Biochemist: How does a binder cover a greasy surface bordered by charged side chains? The target is a cyclic nucleotide-binding domain-containing protein from Desulfocapsaceae.

Its sequence is: MSWSQENGNRPVPELQQNLEILKEVPFFEGFPPEVMKLLAYLSVRGDYEEGDILFETGDDPGIAFAVVTGELAVYREGNKGEERLRSYNQGEFLGTFSLIGPMPSLFTMKATTTTRLLIVNREQFSKVMDQHKELGPLLRKAILKQLRRWEQANIEELESCCLQKVGVTLL

The starting minibinder is: MEKKLKKLKKELKKIVKDIKKLWKKWEKSDSDGGFYDILNEILKKILEFNKKYQEYQIEVKKMLEEEKK

Here is the predicted structure of the unmutated complex.
Amino acid sequence: MSWSQENGNRPVPELQQNLEILKEVPFFEGFPPEVMKLLAYLSVRGDYEEGDILFETGDDPGIAFAVVTGELAVYREGNKGEERLRSYNQGEFLGTFSLIGPMPSLFTMKATTTTRLLIVNREQFSKVMDQHKELGPLLRKAILKQLRRWEQANIEELESCCLQKVGVTLL
Amino acid sequence: MEKKLKKLKKELKKIVKDIKKLWKKWEKSDSDGGFYDILNEILKKILEFNKKYQEYQIEVKKMLEEEKK
């Protein structure tokens, strides 16, 4: 029984690490194990040094990624140069909407320290979903959860007590 | 001016409402064909929001720099 499930060429330790990382991503909750293994296989590691730019404002990154180690931050061009708006650390998964379709970035994203990412490419993700169309309802559920989180964050910011306070908060 | 910021904020809230209408419609959808059409509409609206939000942020920063002294 278990013997028929084993492969003579076992996955390397990195593949198992990728699988464990992706299993913790809420977006993939409930995805079948075989699909998760395929996504882990197709994922790649990216290594960045402090100051490296992942993508710039207006770019369509075409990827989602987990921060395995290190830190990323998003920046916006301000009147007195570039402004750091927010940072992202180990355990965060970003770019979910970019997996689903073209999503030009509002911000420039840079590594602020030596950073390692696990990267899921949109084209690869799309092919996997096309091969597993039975996952449509599950994908819809995942996207709706992400939409609700997105709405909560943006509406709370827009619903703050005054225009000046909202602007100051974003600066 | 304050008038422009108020208009932009109102437009942003409208886009969010439009997205909520679409996702509620999508949540109830059973059809395979309608699934991707509605999803594409939602993604298009998110891009619309992002562009408008960038305009809003620029105008807020202009307003703060012009604060009265």

Structural biologist: Every structure and effect on binding here is computed, not measured. The binder's two helices lie against a target helix bearing Leu144, Leu147, Trp150 and Leu158, with Arg148, Glu151 and Glu157 alongside. The binder ends at residue 69, so higher numbers always belong to the target.

Biochemist: What happens with Lys9Glu in helix 1 and Phe49Asn in helix 2?

Structural biologist: The mutant ranks worse than the start, which remains the current lead. Glu9 loses lysine's hydrogen bond to the target's Leu158 backbone. Asn49 still touches Trp150 and hydrogen-bonds to Asn154, where the ring used to rest. Either substitution could be responsible.

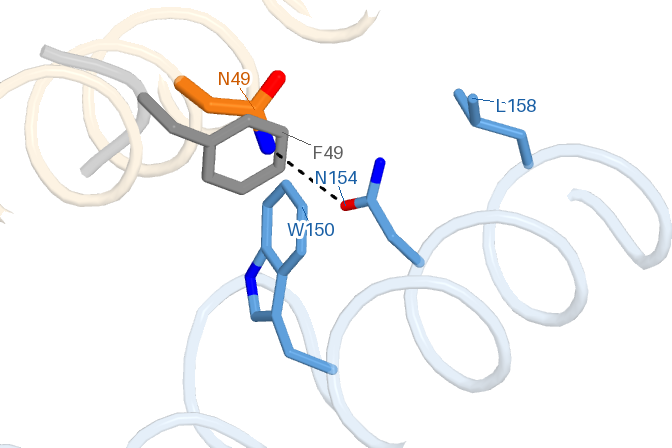
Phe49Asn, with the old side chain gray, the new one orange, and target Trp150, Asn154 and Leu158 blue. Dashes in these pictures mark polar contacts in a single prediction; only those that persist from model to model count as bonds in the text.

Biochemist: And Asn50Glu, in helix 2?

Structural biologist: It is predicted to stabilize the complex and becomes the current lead. Glutamate keeps asparagine's contact with target Leu106, reaches loop residues Val168 and Thr169, and hydrogen-bonds to Trp150. Its extra length plausibly brings an acceptor to the indole NH, though the whole binder also shifts.

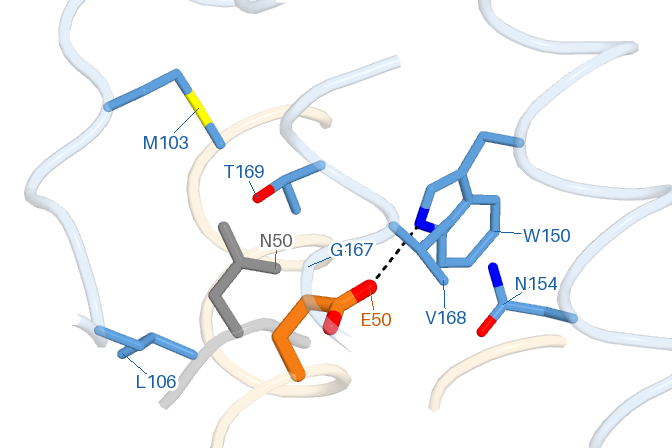
Asn50Glu near target Leu106, Trp150, Val168 and Thr169.

Biochemist: What about Ser29Trp, in the binder's loop, with Glu50Met?

Structural biologist: That ranks far worse than the current lead. Trp29 preserves the backbone hydrogen bond to target Arg140. Met50 retains Leu106 but gives up Val168, Thr169 and the bond to Trp150. Those losses may contribute, but so may the bulky loop residue.

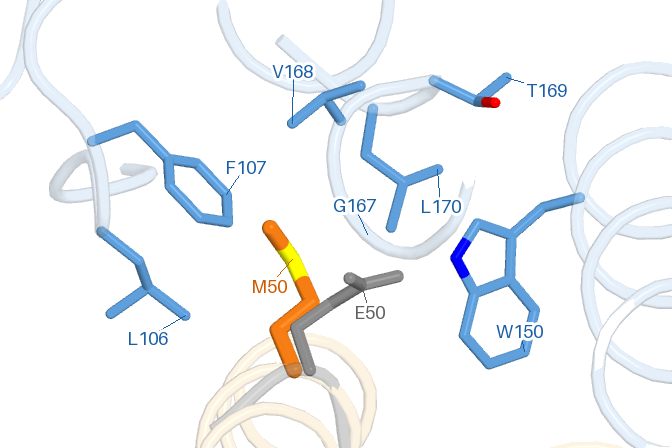
Glu50Met near target Leu106, Trp150, Val168 and Thr169.

Biochemist: How does Phe49Ile fare?

Structural biologist: It is predicted to destabilize the complex greatly. Isoleucine still meets target Trp150 and Leu158 but loses Asn154, while binder Leu43 parts from Ile100 and Gly101. Branching close to the backbone may disturb how helix 2 sits.

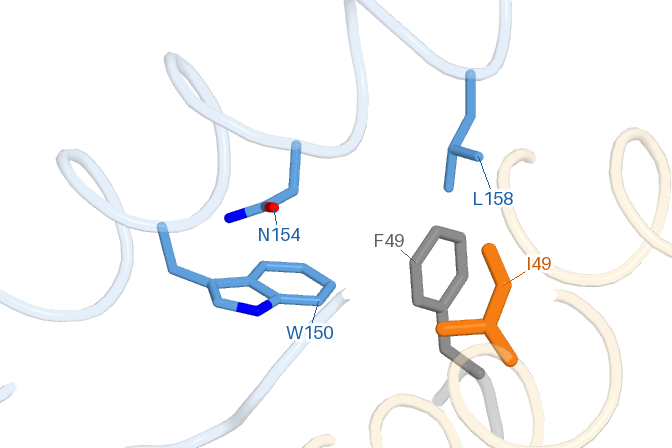
Phe49Ile beside target Trp150, Asn154 and Leu158.

Biochemist: And Val60Ile, toward the end of helix 2?

Structural biologist: The ranking hardly moves, so valine stays. Isoleucine reaches target Leu163 where valine has no steady partner, but this peripheral hydrophobic contact seems to add little.

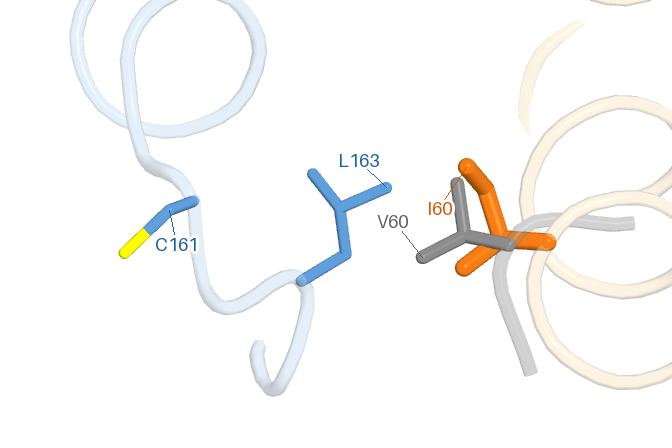
Val60Ile beside target Cys161 and Leu163.

Biochemist: What do Lys13Tyr and Trp26Phe do in helix 1?

Structural biologist: They rank level with the current lead and are not kept. Tyr13 lies against target Ile155 and Leu158, whereas lysine has no lasting contact. The smaller ring at 26 loses Leu147 but retains Arg140, Ile143 and Leu144.

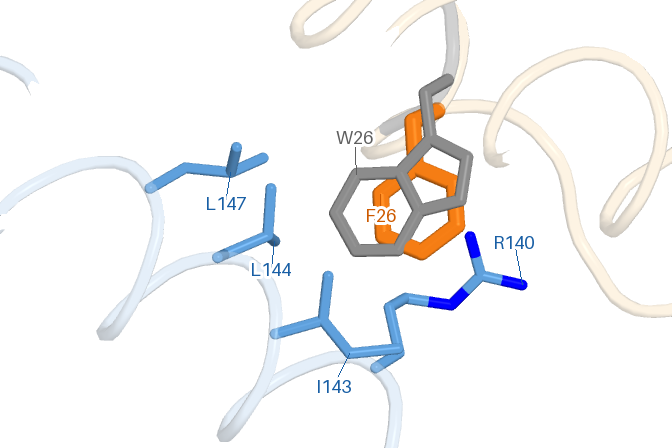
Trp26Phe with target Arg140, Ile143, Leu144 and Leu147.

Biochemist: And Leu43Lys, in helix 2?

Structural biologist: This is predicted to destabilize the complex. Leucine nestles among target Phe97, Ile100, Gly101 and Met103. Lysine keeps Met103 and hydrogen-bonds to the backbone of Phe97, Gly101 and Pro102, which probably fails to repay the cost of stripping water from its charge.

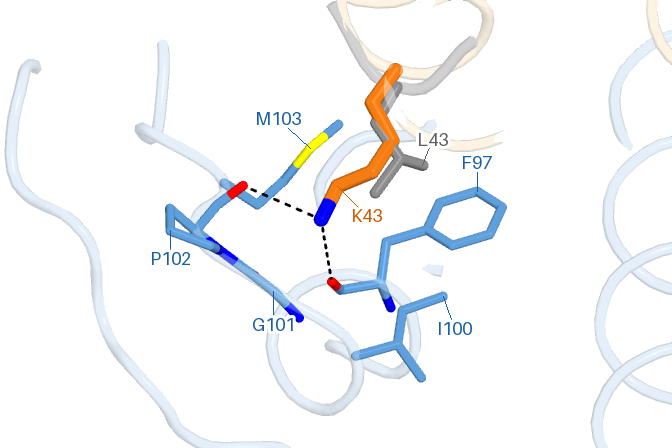
Leu43Lys among target Phe97, Ile100, Gly101, Pro102 and Met103.

Biochemist: What about Phe35Tyr and Lys61Arg, at opposite ends of that helix?

Structural biologist: Predicted stability is about the same, and the current lead stands. Both preserve the existing chemistry: a ring against target Arg140 and a salt bridge to Glu83. Arg61 also comes near the like charge of Arg76.

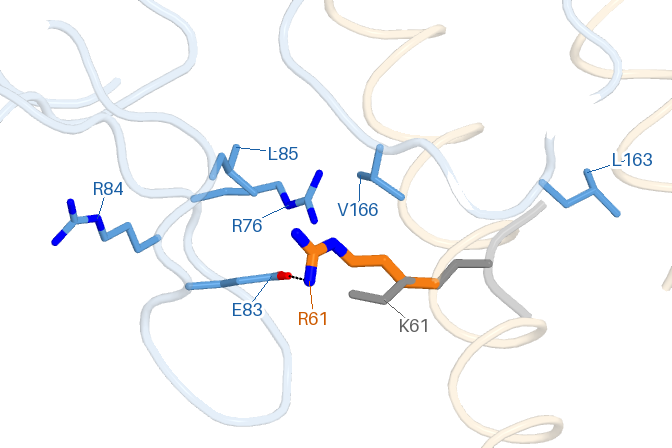
Lys61Arg near target Arg76 and Glu83.

Biochemist: And Tyr53Met with Gln57Phe, also in helix 2?

Structural biologist: The mutant ranks about equally and is set aside. Hydrogen bonds to target Glu157 and the Lys165 backbone give way to nonpolar contacts, including Met53 with Leu158 and Phe57 with Leu163 and Val166. The trade appears even.

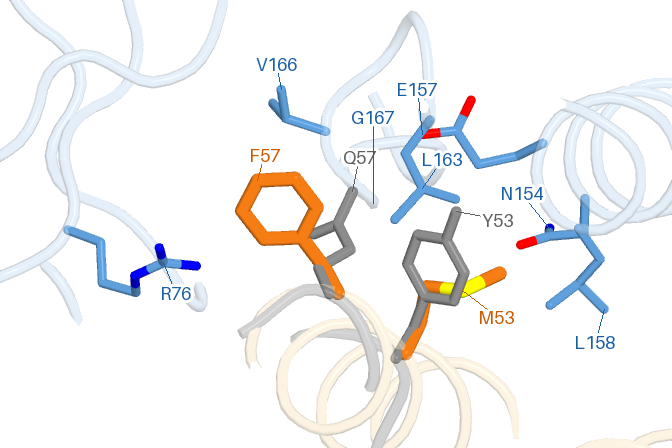
Tyr53Met and Gln57Phe with target Glu157, Leu158, Leu163 and Val166.

Biochemist: How about Ser29Gln with Ile42Trp?

Structural biologist: There is no real change in rank, so neither stays. On helix 2, Trp42 covers target Leu144 and Leu147, where isoleucine only grazes Leu147. However, binder residues 26 and 29 lose their backbone hydrogen bonds to Arg140, perhaps offsetting that.

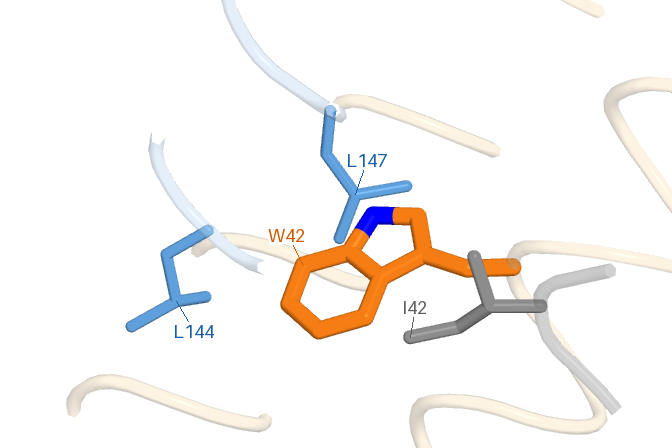
Ile42Trp beside target Leu144 and Leu147.

Biochemist: What does Gln57His do?

Structural biologist: It leaves predicted stability about where it is, and glutamine remains. Histidine exchanges a hydrogen bond to the target's Lys165 backbone for one to Arg76 and touches Val166, suggesting a tolerant position.

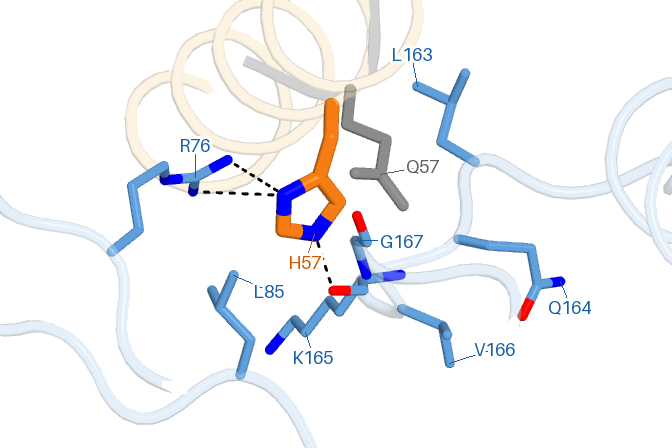
Gln57His near target Arg76, Lys165 and Val166.

Biochemist: And Gln57His together with Phe49Ala?

Structural biologist: That also ranks level and is not adopted. His57 again bonds to target Arg76, while Ala49 keeps Trp150 but loses Asn154 and Leu158. The ring therefore seems dispensable here, and isoleucine's penalty may reflect its shape more than lost contact.

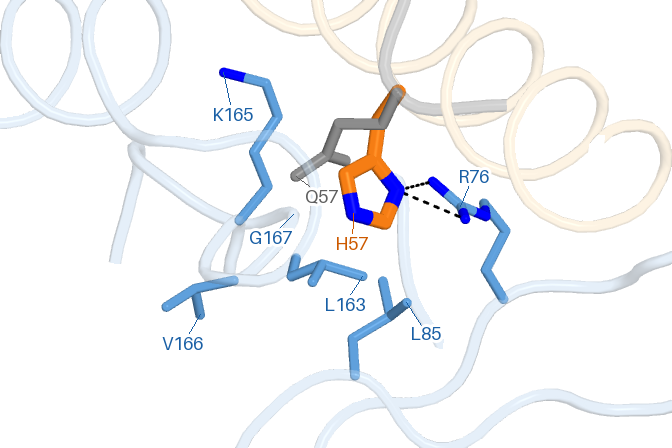
Gln57His near target Arg76, Lys165 and Gly167.

Biochemist: What about Lys13Tyr with Trp23Glu, both in helix 1?

Structural biologist: The pair ranks better and joins Glu50 in the current lead. Tyr13 gains contact with target Leu158. Glu23 still lies against Leu144 and Leu147, as tryptophan does, and forms a salt bridge with Arg148 despite nearby Glu151. Charge pairing plausibly suits this border of the hydrophobic patch, though neither substitution appears alone.

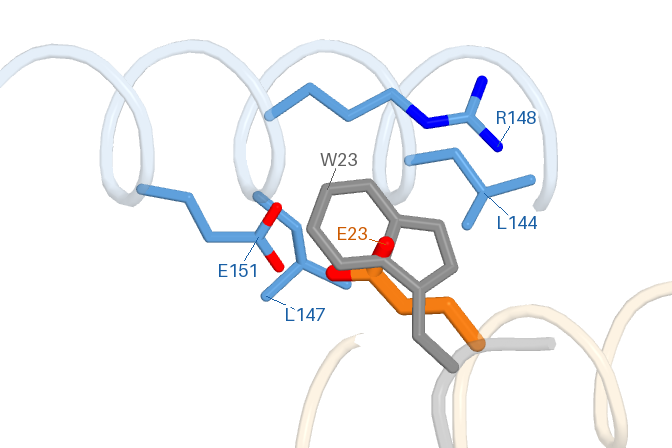
Trp23Glu with target Leu144, Leu147, Arg148 and Glu151.

Biochemist: And Ile42Trp with Lys51Phe, in helix 2?

Structural biologist: Together they are predicted to destabilize the complex severely. Trp42 keeps target Leu147, adds Leu144 and hydrogen-bonds to Glu151, while binder Glu23 loses both leucines. Phe51 only skims Leu106, against which lysine rests. Crowding is possible, but Trp42 is tolerated in the earlier mutant, so the blame is uncertain.

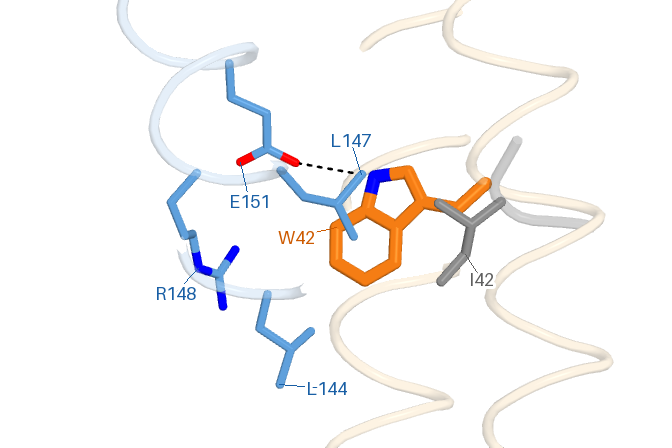
Ile42Trp with target Leu144, Leu147, Arg148 and Glu151.

Biochemist: How does Trp26Phe fare alone?

Structural biologist: It ranks alongside the current lead without replacing it. Phenylalanine keeps the backbone hydrogen bond to target Arg140 and the contacts with Arg140, Ile143 and Leu144, so a smaller ring apparently suffices.

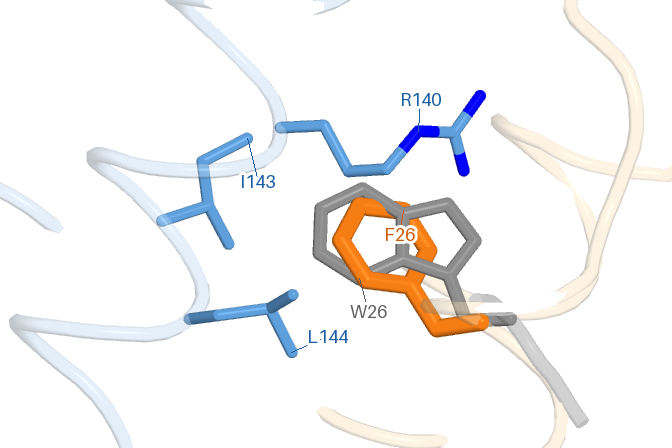
Trp26Phe beside target Arg140, Ile143 and Leu144.

Biochemist: And Trp26Phe with Leu47Ser?

Structural biologist: Again the rank is essentially unchanged, and neither is kept. Phe26 behaves as before. On helix 2, Ser47 gives up leucine's contact with target Pro104 and merely brushes Met103 and Leu106, suggesting that leucine contributes little there.

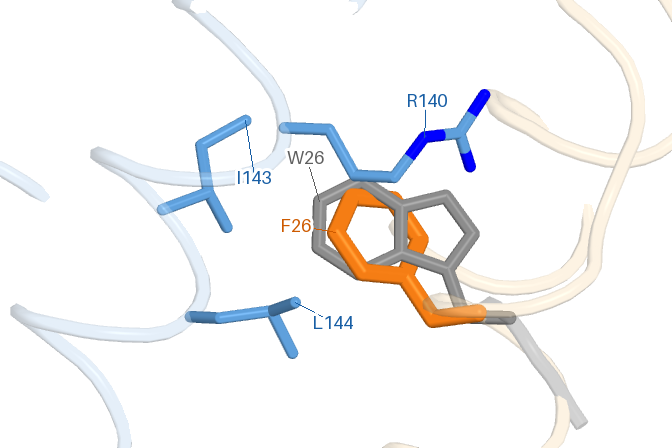
Trp26Phe with target Arg140, Ile143 and Leu144.

Biochemist: What about Lys9Met with Glu50Met?

Structural biologist: The predicted effect is neutral, so the current lead holds. Hydrogen bonds to the target's Leu158 backbone and Trp150 disappear, while Met50 settles against Leu106 and Thr169. Glu50's bond thus looks inessential in this background, and the contacts don't explain why the earlier Met50 mutant fares so differently.

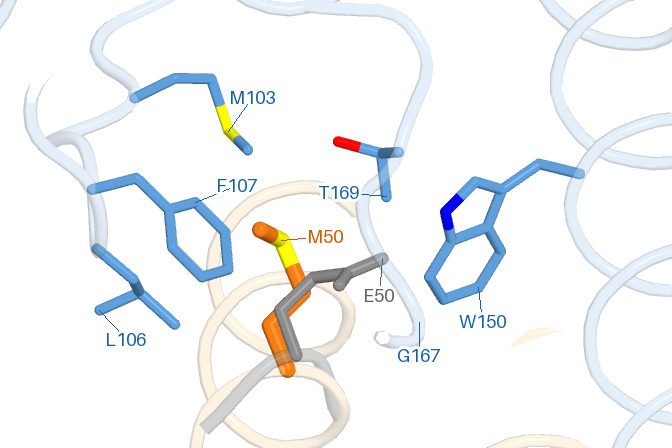
Glu50Met near target Leu106, Trp150 and Thr169.

Biochemist: And Ile46Met with Tyr53Lys, in helix 2?

Structural biologist: This mutant is predicted to stabilize the complex and becomes the current lead. Flexible Met46 keeps target Phe97 and Trp150 and extends to Leu147 and Leu171. Lys53 replaces tyrosine's hydrogen bond to Glu157 with a salt bridge, and hydrogen-bonds to Asn154 and the Gly167 backbone. Fuller packing, charge pairing or both could account for the gain.

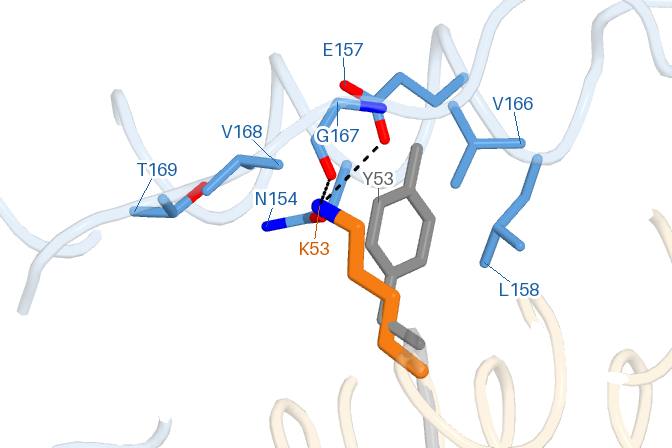
Tyr53Lys with target Asn154, Glu157 and Gly167.

Biochemist: Which design is best overall?

Structural biologist: The one carrying Lys13Tyr, Trp23Glu, Ile46Met, Asn50Glu and Tyr53Lys. It ranks far better than the start, and its interface is predicted with confidence.

Its sequence is: MEKKLKKLKKELYKIVKDIKKLEKKWEKSDSDGGFYDILNEILKKMLEFEKKKQEYQIEVKKMLEEEKK

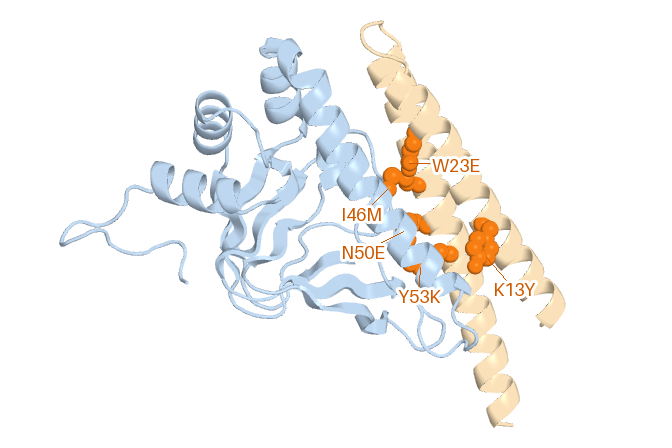
The whole final complex, with the target pale blue, the binder pale orange and side chains that differ from the start as orange spheres.

Biochemist: So what does this target want from a binder?

Structural biologist: The predictions favor a nonpolar center with matched polar groups around it. Leu43 and Met46 cover the target's patch around Phe97, and either tryptophan or phenylalanine at 26 lies against Arg140, Ile143 and Leu144. At 50, glutamate is favored over asparagine beside Trp150, the only gain traced to a single substitution. Glu23 facing Arg148 and Lys53 facing Glu157 are favored too, in company with Tyr13 and Met46 respectively.

They argue against lysine at 43 and isoleucine at 49, and against the pairs Glu9 with Asn49, Trp29 with Met50, and Trp42 with Phe51. Extra hydrophobic contact at the periphery, as at 57 and 60, brings no clear predicted benefit.